The target was the type I restriction enzyme R protein N-terminal domain-containing protein from Veillonellaceae.

Target sequence: MDGFGFKYLSVIKECMDQVYREIPNLINQRGREIGHEQSISFRLGYYLSNALKDKMGYYIDLEYNNDYGKKGDEKYNSEGKKVRPDIIFHDRKKNNLFVIEMKKGDVSDDREKVWNYMQKNTQHYKEGYCIYHLKEYPYIIEAFKRNEEDDDIEKKIFECNKDGCIKK

Starting minibinder sequence: NAEWIRQLVIQQLAYTAKSQDPDIRRRLQQAAERLRREPDPRAIDRAAHIMMAFLDNKIPVDDLIELLSQ

Computed backbone of the complex, before any changes:
């Protein structure tokens, strides 16, 4: 699938398709615990781990599950506040490939969080993804990458459903 | 890859335990320690699917603990 210049967009979309297949009531669920974000994030992490297993030395981690007591594993935004991304793909050393933030509803501050994770003076992820509006089609993927020519973060917005994604 | 899945399940068990009373927290921690030593990749994958069922509210936390103890 064409990723529109985003290296991991197609694999993330394919894994999201599997999330929706395995949680068939995600869109029409009622109650506060139906479509729980941890259920969605855990499944996405599981499917990504299988899809990306051939990239030796790299790992999918669910950072919202990270034990807060480990020194040196903590992440901070540009204001010095502790933050915790949902899903990351990295070598558990210095090479950080992508970060994902997920919300069932509105994106809230996830754009700012993803942007901050991609800065040279933070975690320096190569790509970032905000995935939101999960209870309705179309759900949204906002993809971020560093533009090689001018070092700016390029962002594109995709409306996604079972048939694919449309760039906005 | 079983090792990636083991790590994901252990991380999720630790997170789940934070919201539980002390007895259930201790039992979830014991399940995580057992999974850390589990050598069979099929058992590790089964644990991930049991976790999915719990997170989907298909089984209660007591069943999660029971099934992970098998």
């Amino acid at each position: 699938m064409d990723g529109f210049g985003f290296k991991y967009l197609s694999v993330i979309k394919e894994c999201m398709d599997q999330v929706y297949r395995e949680i068939p009531n995600l869109i029409n669920q009622r109650g506060r615990e139906i479509g729980h974000e941890q259920s969605i994030s855990f499944r996405l992490g599981y499917y990504l781990s299988n899809a990306l297993k051939d990239k030796m030395g790299y790992y999918i981690d669910l950072e919202y599950n990270n034990d807060y007591g480990k020194k040196g594993d903590e992440k901070y935004n540009s204001e010095g506040k502790k933050v915790r991304p949902d899903i990351i793909f990295h070598d558990r050393k210095k090479n950080n490939l992508f970060v994902i933030e997920m919300k069932k509803g509105d994106v809230s501050d996830d754009r700012e969080k993803v942007w901050n994770y991609m800065q040279k003076n933070t975690q320096h992820y190569k790509e970032g993804y905000c995935i939101y509006h999960l209870k309705e089609y179309p759900y949204i993927i906002e993809a971020f990458k560093r533009n090689e020519e001018d070092d700016d973060i390029e962002k594109k917005i995709f409306e996604c459903n079972k048939d694919g994604c449309i760039k906005k | 890859n079983a090792e990636w899945i083991r790590q994901l399940v252990i991380q999720q068990l630790a997170y789940t335990a934070k919201s539980q009373d002390p007895d259930i927290r201790r039992r979830l921690q014991q399940a995580a320690e057992r999974l850390r030593r589990e050598p069979d990749p099929r058992a590790i994958d089964r644990a991930a699917h049991i976790m999915m069922a719990f997170l989907d509210n298909k089984i209660p936390v007591d069943d999660l603990i029971e099934l992970l103890s098998q």

All structures and outcomes described here were computational predictions, and none was measured experimentally.

## Trial 1: positions 12, 51 and 55

When introduced together, p.Gln12Leu, p.Met51Lys and p.Leu55Met were predicted to impair binding severely. All three original residues, from the binder's first and third helices, had packed against target Phe42, and Gln12 had also hydrogen-bonded to target Asn65. The variant could not be placed reliably on the target. A lysine charge beside the aromatic ring may have been costly, but the three effects were inseparable.

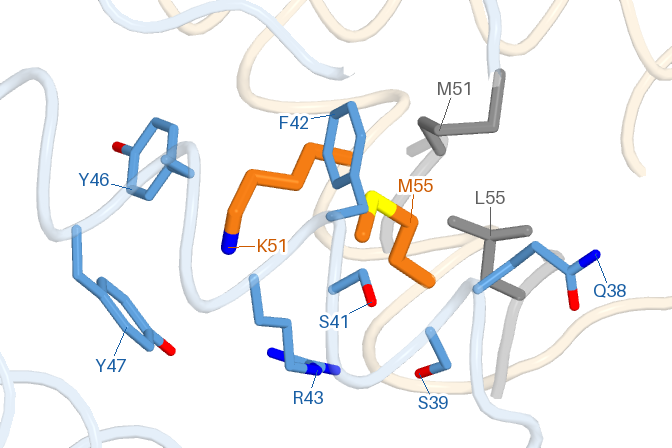
The p.Leu55Met and p.Met51Lys mutations, overlaid on the parent pose near target Gln38, Phe42 and Tyr46, with old side chains gray, new ones orange and target residues blue. Only one of the repeated predictions is pictured each time, with dashes for its possible hydrogen bonds; the description keeps to bonds found in a majority of the models.

## Trial 2: position 9

Benchmarked against the parent sequence, still the starting design, the p.Val9Arg variant ranked far lower for predicted binding. Val9, in the first helix, had only grazed target Phe42. No dependable pose emerged for the variant, although a long, charged side chain was plausibly difficult to accommodate at this hydrophobic margin.

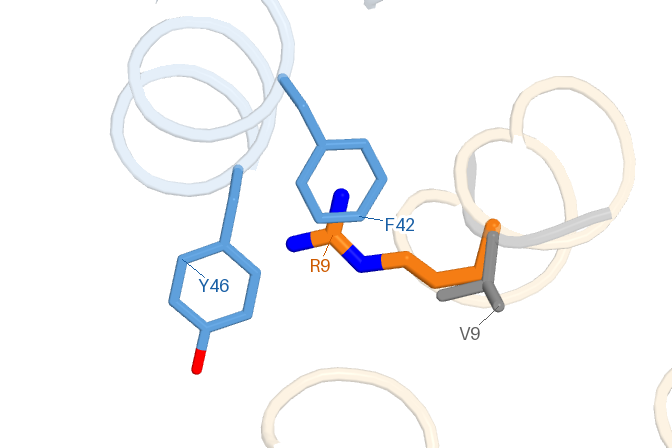
The p.Val9Arg mutation, overlaid on the parent pose beside target Phe42 and Tyr46.

## Trial 3: position 8

The p.Leu8Arg change was predicted to hurt binding greatly. Leu8 had packed from the first helix onto Leu62 in a target strand, and its replacement left the binding mode uncertain. Burying a charge against this nonpolar surface probably carried a heavy desolvation penalty.

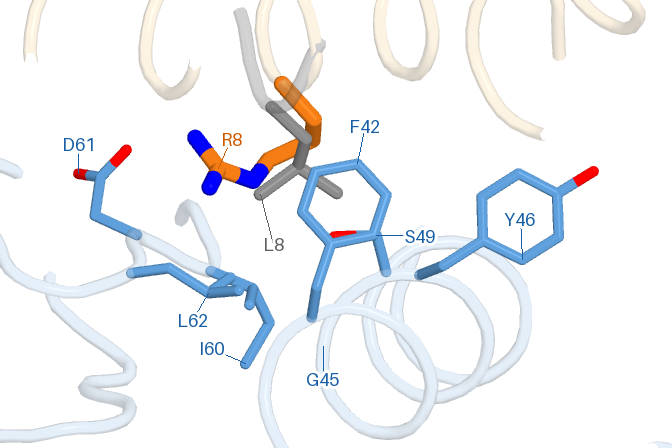
The p.Leu8Arg mutation among target Phe42, Tyr46, Ile60 and Leu62.

## Trial 4: positions 4, 11 and 48

In combination, p.Trp4Val, p.Gln11Tyr and p.Ala48Leu sharply impaired modelled binding. Binder Trp4 had covered a patch including target Ser49, Lys53 and Tyr59, Gln11 had hydrogen-bonded to target Asp61, and Ala48 had rested against target Tyr46. Without a credible pose for the variant, lost contacts could not be distinguished from crowding by the larger residues.

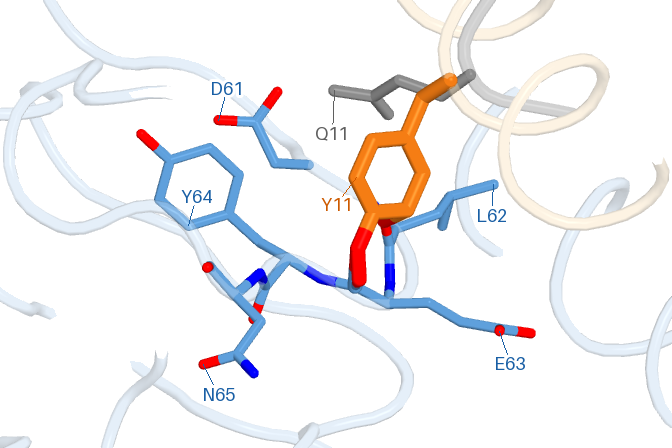
The p.Gln11Tyr mutation beside target Asp61, Leu62 and Asn65.

## Trial 5: position 57

Compared with the parent sequence, p.Asn57His ranked about equally for predicted binding and was not retained. This binder loop position exchanged a glancing contact with target Glu33 for similarly faint ones with Gly35 and His36. A new salt bridge between binder Lys18 and target Asp67 brought no evident benefit.

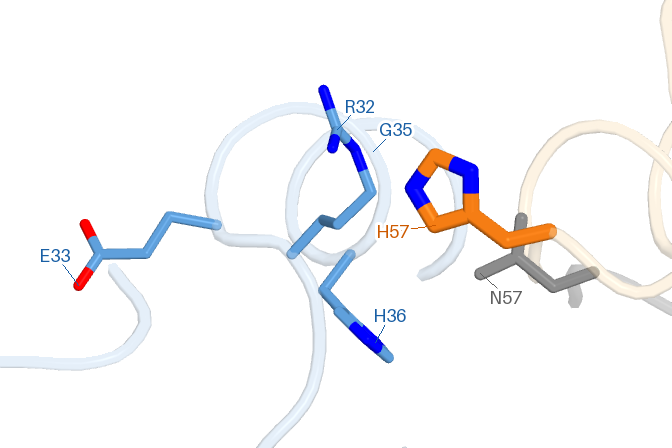
The p.Asn57His mutation near target Glu33, Gly35 and His36.

## Trial 6: position 15

The p.Tyr15Arg change helped predicted binding, and the variant became the parent sequence. Tyr15, in the first helix, had hydrogen-bonded to target Gln38 and packed against Gln38, Tyr64 and Asn65. Arginine still lay against Gln38 but now packed on target Glu63 and formed a salt bridge with it, while binder Gln11 and Gln12 lost contact with target Asn65. The long, flexible side chain may have fitted beside Glu63 better than a rigid ring, although shape and charge changed together.

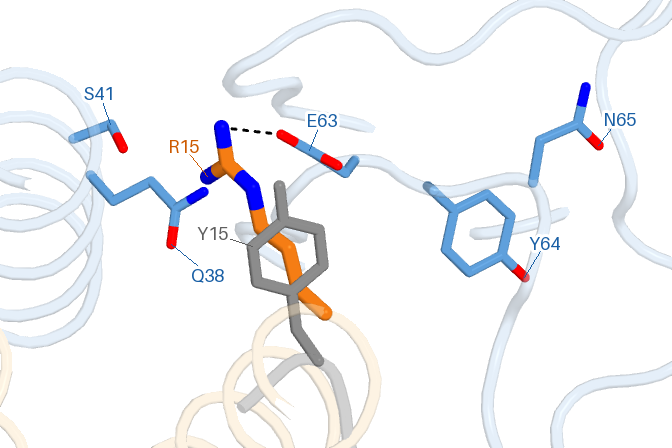
The p.Tyr15Arg mutation among target Gln38, Glu63, Tyr64 and Asn65.

## Trial 7: position 4

When introduced into this binder, p.Trp4Arg improved predicted binding and was carried forward. Near the start of the first helix, tryptophan had packed against target Ser49, Leu52, Lys53 and Tyr59. Arginine kept only the Tyr59 contact but hydrogen-bonded to the backbone of target Tyr58, and binder His49 gained packing on target Tyr46. Reaching a backbone carbonyl with a polar tip apparently outweighed broad aromatic coverage.

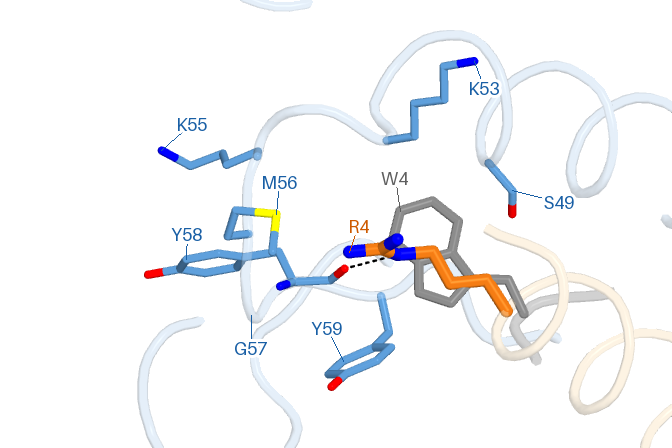
The p.Trp4Arg mutation near target Ser49, Lys53, Tyr58 and Tyr59.

## Trial 8: position 51

Against the new parent sequence, p.Met51Trp ranked far lower for computed binding. Both side chains packed from the third helix onto target Phe42. With tryptophan, however, binder Leu8 lost target Ile60 and binder Gln11 lost target Asp61, despite a new hydrogen bond from binder Arg15 to the backbone of target Leu62. The bulky indole may have shifted the first helix along the target strand.

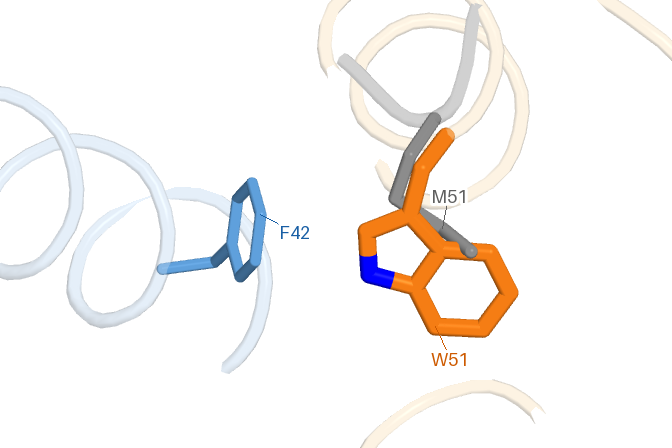
The p.Met51Trp mutation against target Phe42.

## Trial 9: positions 15, 34 and 57

The combined p.Arg15Lys, p.Arg34Lys and p.Asn57Gly changes hurt predicted binding. Binder Lys15 preserved the salt bridge to target Glu63, and position 34, in the second helix, made no lasting target contact with either residue. Glycine removed a hydrogen bond that Asn57 made to target Arg32 in this parent. The trial alone could not assign the decline to any one mutation.

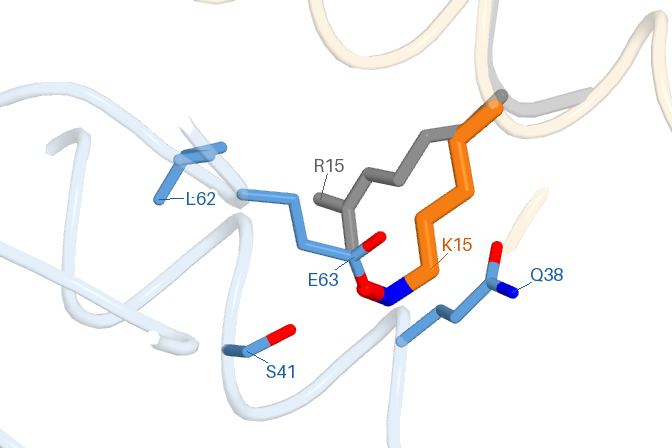
The p.Arg15Lys mutation near target Gln38, Leu62 and Glu63.

## Trial 10: position 12

Introducing p.Gln12Met impaired predicted binding. Binder Gln12 had packed on target Phe42 while hydrogen-bonding to target Gln38. Methionine touched both residues but lost the hydrogen bond, and binder Gln11 no longer packed on target Asp61. This site seemed to reward the amide's polar contact over added hydrophobicity.

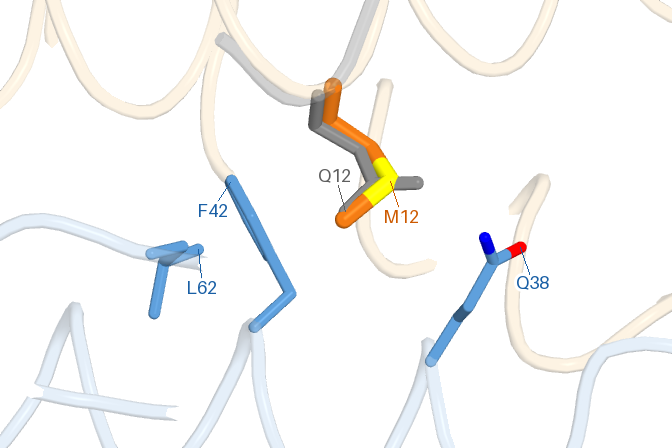
The p.Gln12Met mutation beside target Gln38 and Phe42.

## Trial 11: positions 5, 8 and 48

The variant carrying p.Ile5Asp, p.Leu8Met and p.Ala48Tyr ranked far below the parent sequence for predicted binding. All three new residues contacted target Tyr46, with Asp5 forming a hydrogen bond and Met8 and Tyr48 also reaching target Phe42. Meanwhile, Met8 lost the contact leucine had made with target Ile60, binder Arg4 moved from the target Tyr58 backbone to Ser49, and binder Asp45 and His49 lost target Tyr46. Together, the mutations may have crowded the target helix at the expense of established interactions.

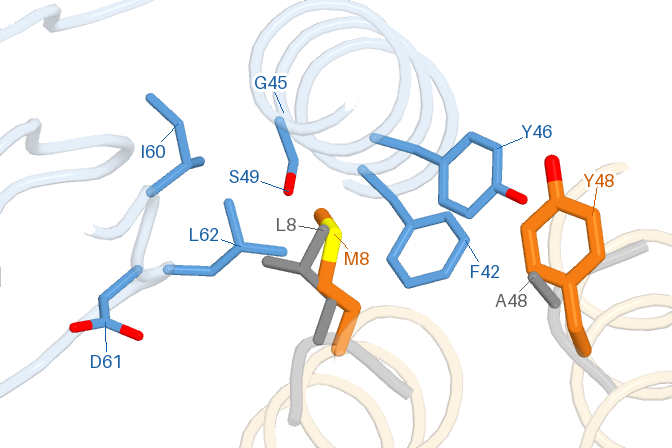
The p.Leu8Met and p.Ala48Tyr mutations around target Phe42, Tyr46 and Leu62.

## Trial 12: positions 7, 45 and 62

The p.Gln7Asp, p.Asp45Glu and p.Asp62Glu changes together helped modelled binding, and all three entered the parent sequence. In the first helix, Asp7 kept the hydrogen bond to target Tyr68, added packing against it and formed a salt bridge with target Arg92. Binder Glu45 maintained the hydrogen bond to target Tyr46, although binder His49 lost its packing there. Position 62, in the fourth helix, remained without stable target contact. The new charge pair was a plausible explanation, but p.Gln7Asp was never tested alone.

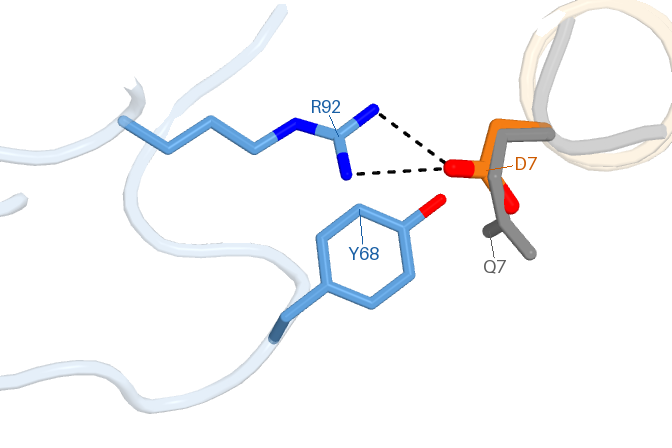
The p.Gln7Asp mutation beside target Tyr68 and Arg92.

## Trial 13: position 4

When placed in the updated binder, p.Arg4Tyr impaired predicted binding. Tyrosine packed on target Lys53 and Tyr59 but gave up the hydrogen bond to the Tyr58 backbone, and binder Asp7 lost contact with target Tyr68. As with tryptophan, aromatic packing seemed a poor substitute for arginine's backbone interaction.

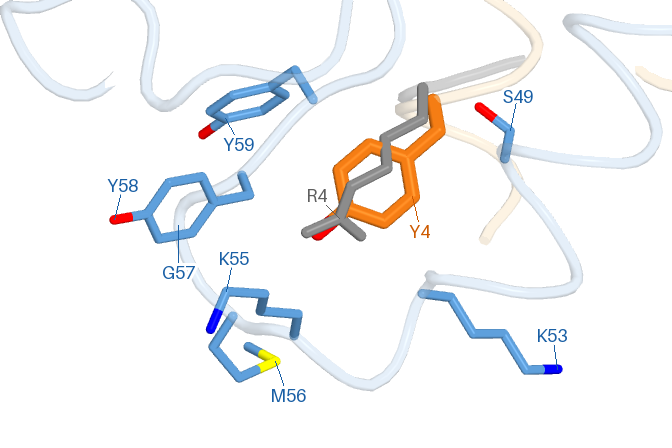
The p.Arg4Tyr mutation near target Lys53, Tyr58 and Tyr59.

## Trial 14: position 5

Relative to the parent sequence, p.Ile5Phe ranked lower for predicted binding. Phenylalanine retained isoleucine's packing on target Tyr46 and extended to target Asn50, but the hydrogen bond between binder Glu45 and target Tyr46 disappeared. The larger ring may have disturbed the arrangement around this tyrosine, which both contacting helices of the binder shared.

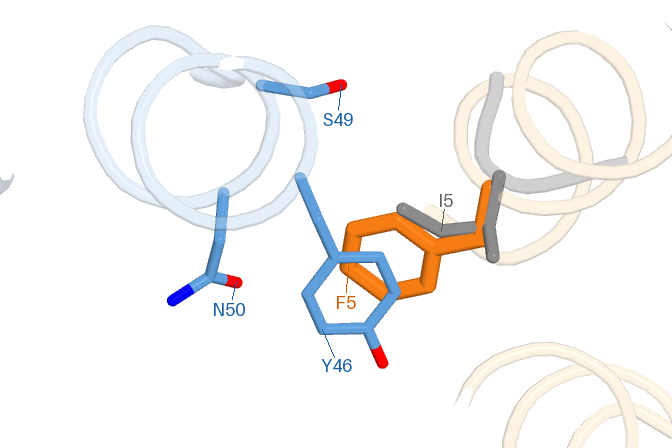
The p.Ile5Phe mutation beside target Tyr46 and Asn50.

## Trial 15: position 57

The p.Asn57Gln change was essentially neutral for predicted binding and was not adopted. The longer amide lost the hydrogen bond to target Arg32 and merely brushed target Glu33 and His36. Together with the histidine result, this suggested that the loop position contributed little.

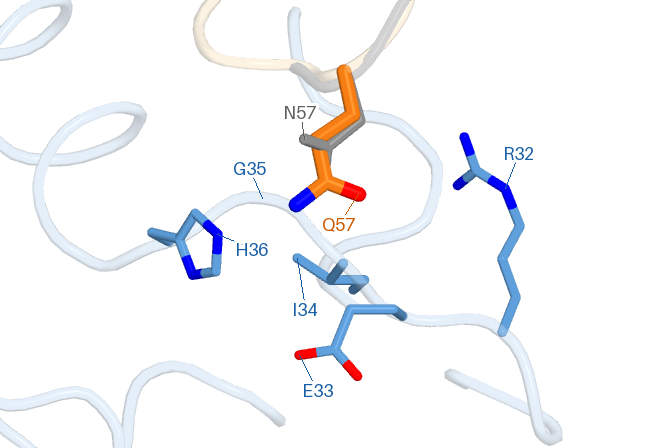
The p.Asn57Gln mutation near target Arg32, Glu33 and His36.

## Trial 16: position 15

Introduced on its own, p.Arg15Lys impaired computed binding. Lysine kept the packing and salt bridge with target Glu63 but lost contact with target Gln38, while binder Asn1 gained a hydrogen bond to target Ser49. Positive charge alone therefore did not reproduce arginine's effect, and this mutation may also have contributed to the decline in trial 9.

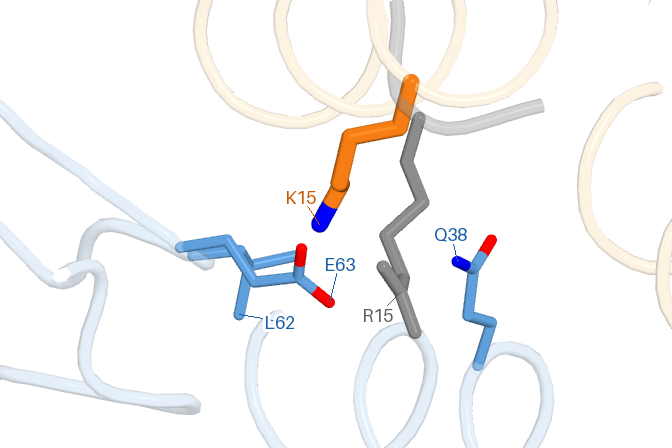
The p.Arg15Lys mutation between target Gln38 and Glu63.

## Trial 17: position 51

Benchmarked against the current parent sequence, p.Met51Trp again ranked far lower for predicted binding. Tryptophan still touched target Phe42, but binder Asp7, Val9 and Gln11 lost packing on target Tyr68, Phe42 and Asp61, respectively. Binder Arg15 gained a hydrogen bond to the target Glu63 backbone but approached the like charge of target Arg84. The repeated disruption of the first helix supported a size limit at position 51.

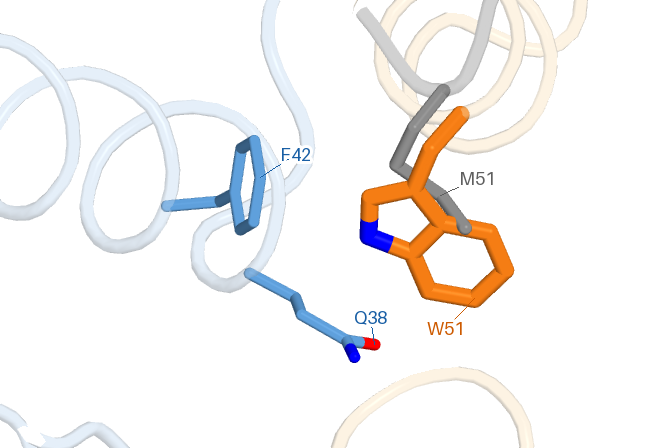
The p.Met51Trp mutation near target Gln38 and Phe42.

## Trial 18: position 15

The p.Arg15Met change was roughly neutral for predicted binding, and arginine was kept. Methionine gave up the salt bridge and the contact with target Gln38 but packed on target Leu62 and Glu63, while binder Gln11 gained packing on target Tyr68. The salt bridge thus appeared dispensable, perhaps because nonpolar packing compensated for it.

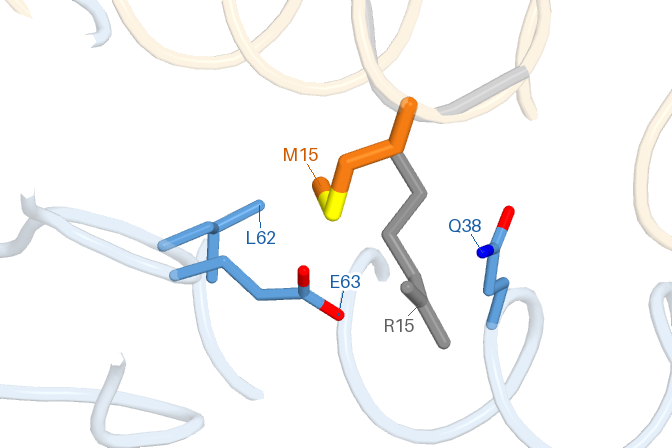
The p.Arg15Met mutation near target Gln38, Leu62 and Glu63.

## Trial 19: position 12

In this binder, p.Gln12Ser was predicted to impair binding. Serine still touched target Phe42 but made no hydrogen bond to target Gln38, and binder Asp7 lost its packing on target Tyr68. Taken with the methionine result, this implied that the position needed both length and polarity.

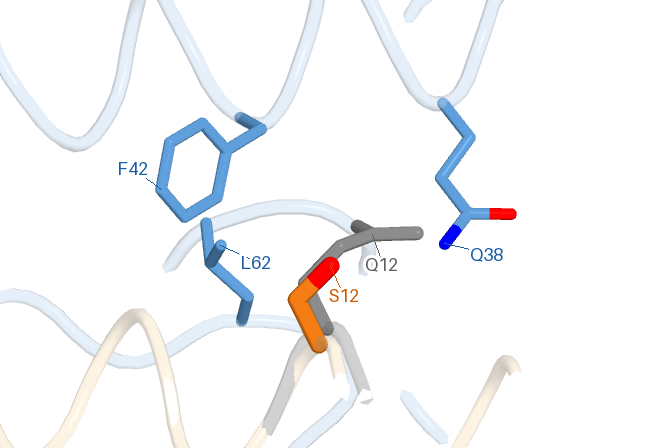
The p.Gln12Ser mutation beside target Gln38 and Phe42.

## The final design and the target's preferences

The best design was the variant from trial 12, which carried p.Trp4Arg, p.Gln7Asp, p.Tyr15Arg, p.Asp45Glu and p.Asp62Glu. It ranked far above the starting design for predicted binding, and its interface was modelled with confidence.

Final sequence: NAERIRDLVIQQLARTAKSQDPDIRRRLQQAAERLRREPDPRAIERAAHIMMAFLDNKIPVEDLIELLSQ

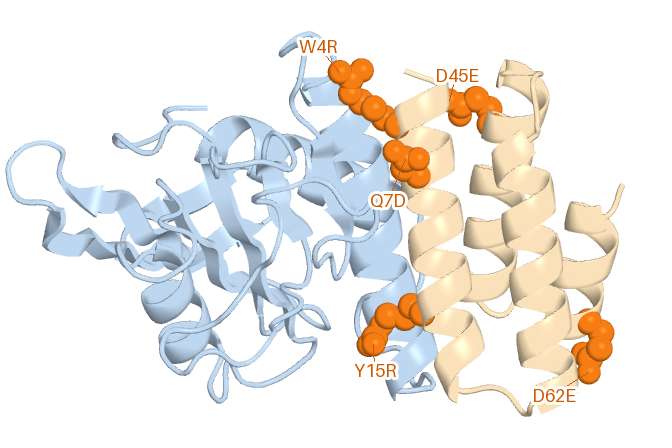
The final complex, with the target pale blue, the binder pale orange and side chains that differ from the start shown as orange spheres.

The predictions favored small or medium nonpolar side chains at the center of the interface. Binder Val9, Met51, Met52 and Leu55 covered target Phe42, binder Ile5, Ala48 and Met52 met target Tyr46, and binder Leu8 lay on target Ile60 and Leu62.

Around this core, they favored polar residues with suitable reach: binder Arg4 for the target Tyr58 backbone, and binder Gln12 for target Gln38. Binder position 15, beside target Glu63, accepted arginine or methionine, whereas tyrosine and lysine fared less well than arginine. Acidic residues at binder positions 7 and 45 met target Arg92 and Tyr46, although they were favored only as part of a combination. Binder Gln11 bonded to target Asp61, and binder Asp56 to target Ser39 and Arg43, but neither was varied alone. Binder position 57 tolerated histidine and glutamine.

The predictions disfavored arginine at binder positions 8 and 9, aromatic residues at positions 4, 5 and 51, and replacements at position 12 that gave up the hydrogen bond to target Gln38.